An antibody Fv against a charged helical face of a tetratricopeptide repeat protein

A surface rich in glutamate, glutamine and arginine is well solvated, and a binder has to compensate for the water it displaces. That was the problem posed by this site on a tetratricopeptide repeat protein from Halorhodospira sp. 9622, where such side chains lay among leucines and alanines on a mostly helical face. All structures and binding outcomes described here were predicted by computation, and none was measured.

Target sequence: ADRHPRSAKVAHALGSIAEKRERWPEAAEHLQQALDRGSSSAQVHTQLAQVQRRLENLEAVEQHLAQALAERGDFAPARILQARIRRDAGRVDEAVELLDGVIERDPENVSA

Starting Fv: VH: QVQLLQSGAELVRPGSSVKISCKASGYTYTNFYMHWVKQRPGQGLEWIGQIFLRSGNTHYNGNFRDKATLTADKSSSTAYMHLSSLTSEDSAVYFCARSNLGIPKLEYWGQGTLVTVSA VL: DIQMTQSPASLSVSVGETVTITCRASENIRIYLIWYQQKQGKSPQLLVYATSLLQDGVPSRFSGSGSGTQYSLKINSLQSEDFGSYYCQHSHDYPWTFGAGTKLEIK

Residues are numbered sequentially along each chain, without an antibody numbering scheme. In the starting complex, heavy Tyr33, Phe52 and Asn57 gathered around target Glu97, heavy Asn31 and Arg54 engaged target Glu104, and heavy Ile103 rested on target Leu69. The first two light loops followed the target helix from Leu58 to Gln67, while the third reached target Arg91 and Glu94. Each design was built on and compared with the baseline, the best design up to that point.

Under heavy Y33F, predicted affinity for the target fell sharply. Heavy Tyr33 had lain against target Glu97 and hydrogen-bonded to it, whereas the phenylalanine variant could not be placed reliably on the target. Since only the hydroxyl was removed, that hydrogen bond probably helped anchor the complex.

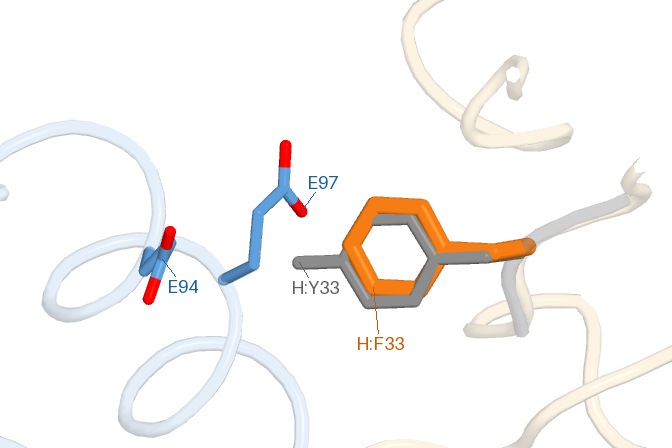
Heavy Y33F is shown beside target Glu94 and Glu97, with the old side chain gray, the new one orange and target residues blue. Dashes in these pictures mark polar contacts in a single prediction; the text counts only contacts that most of the models share.

For the light R30L variant, binding was expected to be stronger than the baseline's. Light Arg30 had stretched across target Leu58, Glu59 and Glu62, forming a salt bridge with the last. Leucine only grazed them, but the backbone of light Gly68 gained a hydrogen bond to target Glu59. The shorter side chain may have let the light chain settle more favorably. R30L was carried forward.

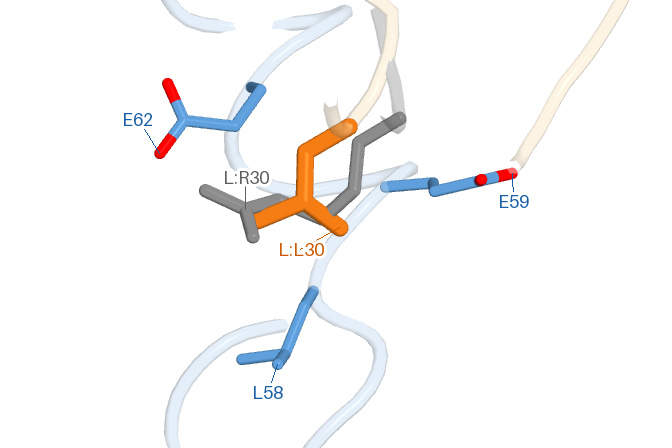
Light R30L is shown with target Leu58, Glu59 and Glu62.

The heavy G102P/light I31Y variant behaved in the predictions as a severely compromised binder. Proline kept the backbone hydrogen bond to target Gln82 and added contact with target Leu69 and Arg79, while tyrosine lost the isoleucine's contact with target Glu62. Light Asn28 and Tyr94 gained hydrogen bonds, but light Gly68 lost its own, and heavy Tyr33 no longer lay against target Glu97. Either mutation could have caused this rearrangement.

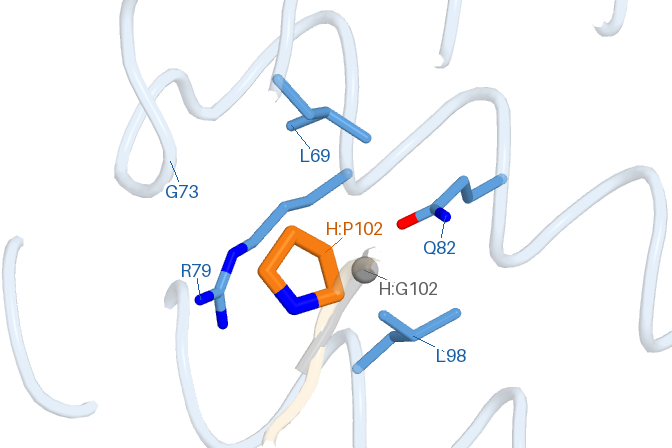
Heavy G102P is shown among target Leu69, Gly73, Arg79, Gln82 and Leu98.

Under heavy G102L alone, computed affinity dropped steeply. Leucine preserved the backbone bond to target Gln82 and reached target Gly73 and Arg79, so the contacts did not explain the loss. The loop may need glycine's small size or backbone freedom, which would also fit the proline design.

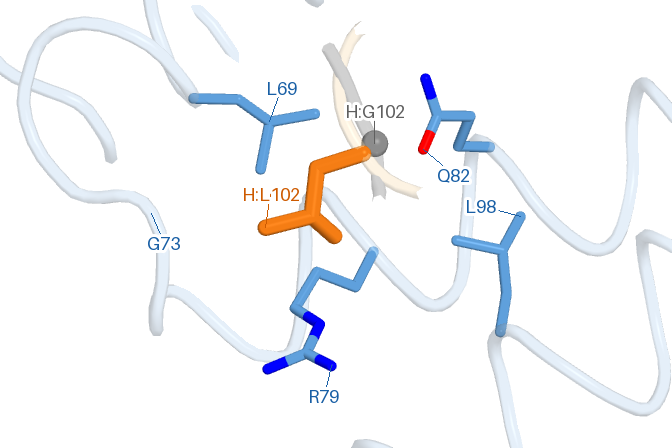
Heavy G102L appears with target Leu69, Gly73, Arg79, Gln82 and Leu98.

For the heavy R54Y variant, binding was predicted to be weaker than the baseline's. The arginine's salt bridge with target Glu104 gave way to a ring lying against target Asp100 and Glu104, and heavy Asn31 picked up contact with target Gly101. On this acidic patch, added packing apparently could not replace a complementary charge.

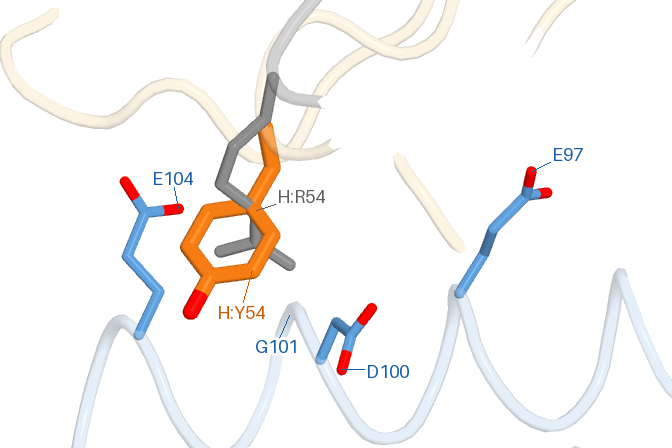
Heavy R54Y is shown near target Glu97, Asp100, Gly101 and Glu104.

The heavy S55R/light Y32F variant was modelled as an improved binder. Heavy Ser55 had scarcely reached target Glu97, whereas arginine formed a salt bridge with target Asp100. Light Phe32 stayed against target Glu62 without the tyrosine's hydrogen bond. The new charge pair was a plausible contributor, but neither mutation was tested alone against this baseline. Both were carried forward.

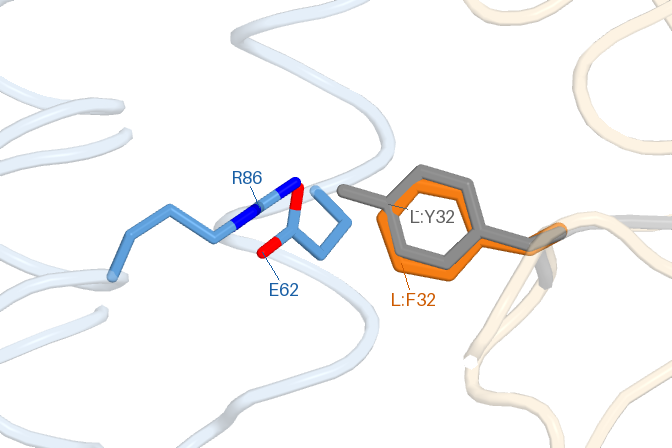
Light Y32F is shown with target Glu62 and Arg86.

Under light Y94L, predicted affinity went down. The tyrosine had rested against target Glu94, and leucine made no consistent contact with the target. The reach and flat face of the ring seemed to be needed to span this gap.

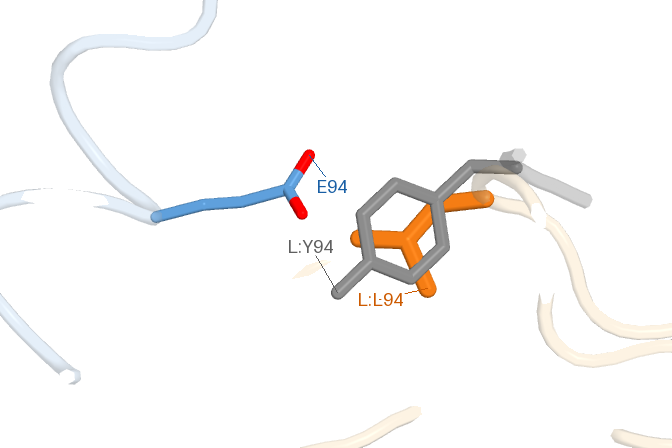
Light Y94L is shown beside target Glu94.

For the light Y49F variant, expected binding was on par with the baseline's. This framework tyrosine had only brushed target Ala70, and phenylalanine sat more fully against it. The closer nonpolar contact brought no clear benefit, and the mutation was not kept.

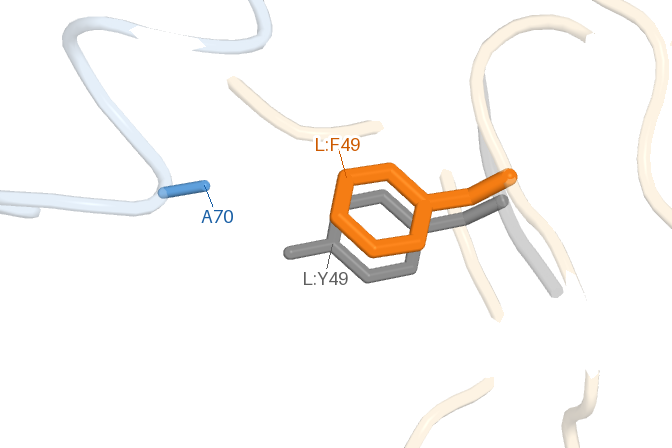
Light Y49F appears next to target Ala70.

The heavy I103V/light L53Y variant was predicted to be a much poorer binder. Valine, one carbon smaller than isoleucine, nearly lost touch with target Leu69. Light Tyr53 kept the leucine's contact with target Gln67 and hydrogen-bonded to the backbone of target Gln63, but no longer covered target Ala66. Both mutations thus gave up nonpolar contact, a likely cost that could not be apportioned between them.

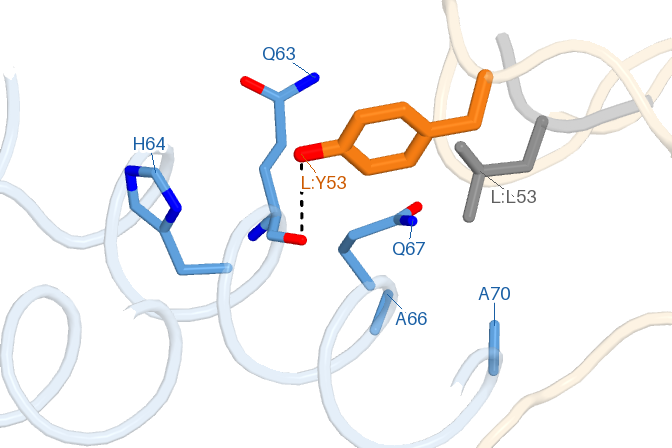
Light L53Y is shown along target Gln63, His64, Ala66, Gln67 and Ala70.

Under light L30R/F32Y, which restored the starting light chain while retaining heavy Arg55, computed affinity declined. The salt bridge and hydrogen bond to target Glu62 returned, and heavy Arg54 gained a bond to the backbone of target Asp100, but light Gly68 lost its bond to target Glu59. This agreed with the earlier R30L result and suggested that polar pairing with target Glu62 was worth less than it looked. The separate effect of light position 32 remained unknown.

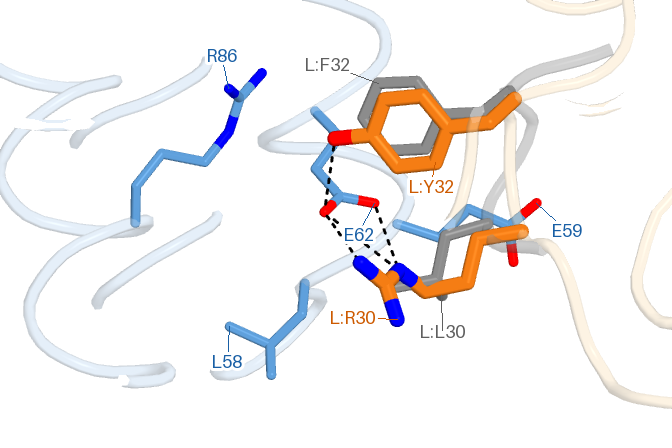
Light L30R/F32Y is shown with target Leu58, Glu59, Glu62 and Arg86.

For the heavy N31E/L101E variant, modelled binding was weaker than the baseline's. Heavy Glu31 gained packing but replaced a hydrogen bond to target Glu104 with a close approach of like charges. Heavy Glu101 formed a salt bridge with target Arg79 in place of a backbone hydrogen bond, while lying against target Glu97 and Leu98. Repulsion or the cost of burying carboxylates may have outweighed that bridge, though the mutations were not separated.

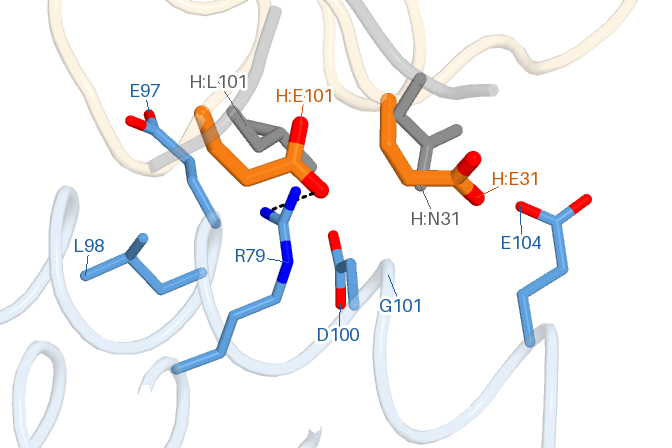
Heavy N31E/L101E is shown with target Arg79, Glu97, Leu98, Asp100, Gly101 and Glu104.

The light S52T variant behaved in the predictions as a binder equivalent to the baseline. Serine had made only marginal contact with target Gln63, and threonine hydrogen-bonded to it. Such a bond may merely replace one to water. The baseline kept its serine.

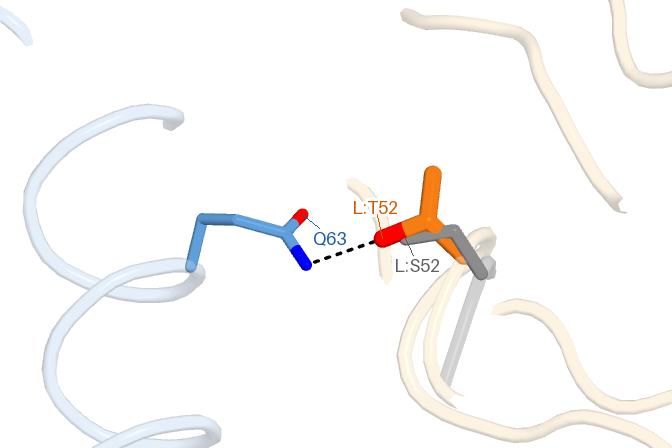
Light S52T is shown beside target Gln63.

Under light L53K, predicted affinity fell a long way. Leucine had covered target Ala66 and Gln67, and with lysine no dependable binding arrangement emerged. There were no new contacts to interpret, but a charged group would plausibly be a poor partner for the alanine's methyl group.

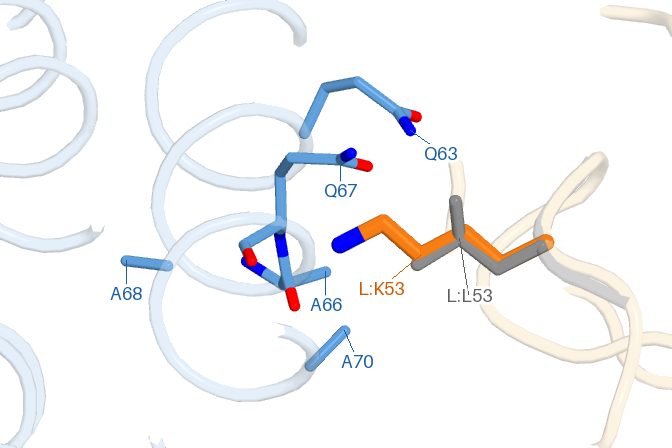
Light L53K, laid onto the earlier design's pose, is shown with target Gln63, Ala66, Gln67, Ala68 and Ala70.

For the heavy F52W/light F32D variant, binding was expected to be far weaker than the baseline's. Tryptophan kept the contact with target Glu97 and extended to target Asp100, against which heavy Arg54 stopped packing. Light Asp32 put a negative charge beside target Glu62, where a ring had lain. That repulsion was the obvious suspect, although crowding by tryptophan could not be excluded.

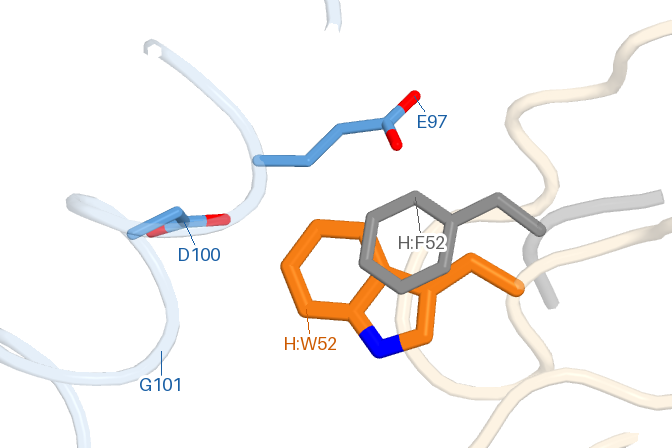
Heavy F52W is shown near target Glu97, Asp100 and Gly101.

The heavy N31H variant was modelled as binding about as well as the baseline. Histidine preserved the hydrogen bond to target Glu104 and added packing there and at target Gly101, while heavy Arg54 lost contact with target Asp100. The gain and loss may have cancelled, and asparagine was retained.

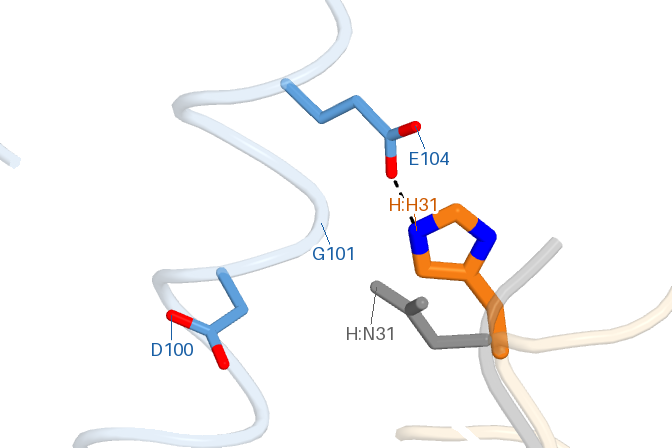
Heavy N31H appears with target Asp100, Gly101 and Glu104.

Under heavy F52K/light I31K, computed affinity dropped greatly. Heavy Phe52 had leaned on target Glu97, and light Ile31 had nestled among target Glu59, Glu62 and Gln63. With both lysines, the placement of the Fv became uncertain. Despite the nearby acids, at least one of these positions probably needed a nonpolar shape against the carbon portions of the target's side chains.

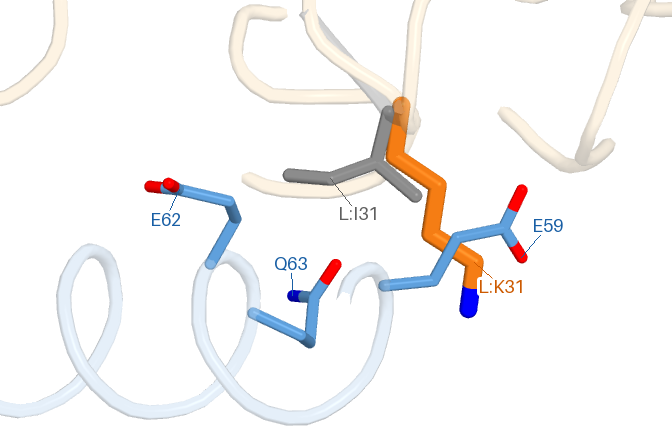
Light I31K, laid onto the earlier design's pose, is shown with target Glu59, Glu62 and Gln63.

For the light Y49W/S52K variant, predicted binding was stronger than the baseline's. Tryptophan covered target Ala66 and Ala70, where tyrosine had only skimmed the latter, and lysine lay along target Gln63, which serine had hardly reached. Both larger side chains appeared to fill loosely occupied space, so neither could be credited alone. Both were kept.

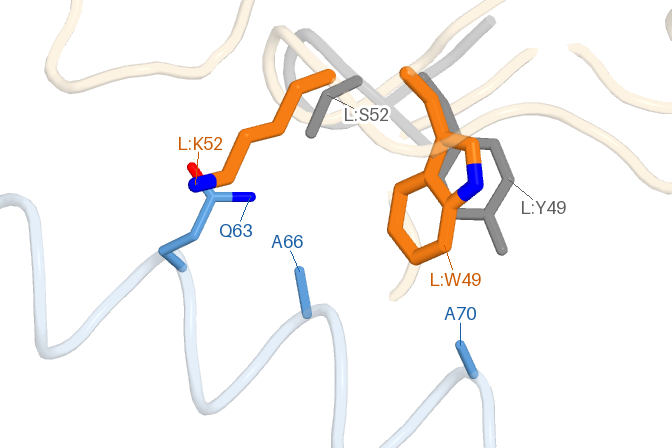
Light Y49W/S52K is shown with target Gln63, Ala66 and Ala70.

That design was the best overall, combining heavy S55R with light R30L/Y32F/Y49W/S52K. It was predicted to bind far better than the starting Fv, and its interface was modelled with confidence.

Final Fv: VH: QVQLLQSGAELVRPGSSVKISCKASGYTYTNFYMHWVKQRPGQGLEWIGQIFLRRGNTHYNGNFRDKATLTADKSSSTAYMHLSSLTSEDSAVYFCARSNLGIPKLEYWGQGTLVTVSA VL: DIQMTQSPASLSVSVGETVTITCRASENILIFLIWYQQKQGKSPQLLVWATKLLQDGVPSRFSGSGSGTQYSLKINSLQSEDFGSYYCQHSHDYPWTFGAGTKLEIK

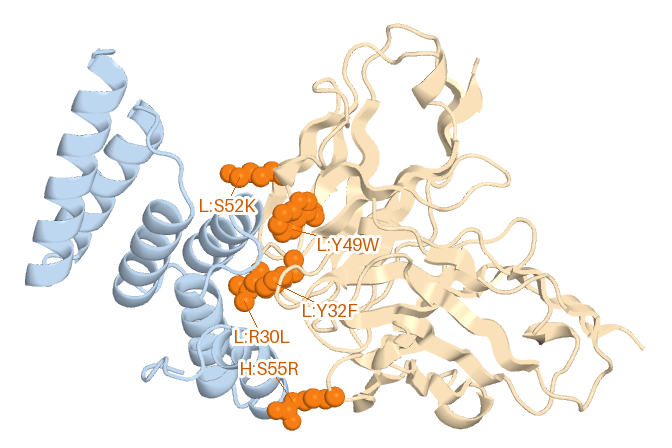
The whole final complex is shown with the target pale blue, the binder pale orange and the side chains that differ from the start as orange spheres.

On the heavy side, the predictions favored specific polar partners for the target's acids: Tyr33 with its hydroxyl on target Glu97, flanked by Phe52 and Asn57, and arginines at 54 and 55 facing target Glu104 and Asp100. Heavy position 31 accepted asparagine or histidine. In the third heavy loop, the favored arrangement kept glycine at 102 between the nonpolar Leu101 and Ile103, with the clearest evidence for the glycine.

On the light side, the predictions mostly favored packing, even against acidic residues. That meant leucine over arginine at 30, isoleucine at 31, an aromatic ring at 32 against target Glu62, and Tyr94 against target Glu94. Light Leu53 and Trp49 covered the patch around target Ala66 and Ala70, with light Lys52 alongside on target Gln63. Preferences drawn from paired mutations were the less certain ones.

The predictions argued against removing the heavy Tyr33 hydroxyl or the heavy Arg54 charge, enlarging heavy Gly102, placing carboxylates beside target Glu62 or Glu104, and putting lysine into established nonpolar contacts such as that of light Leu53. An extra hydrogen bond or salt bridge was not in itself a reliable sign of better predicted binding.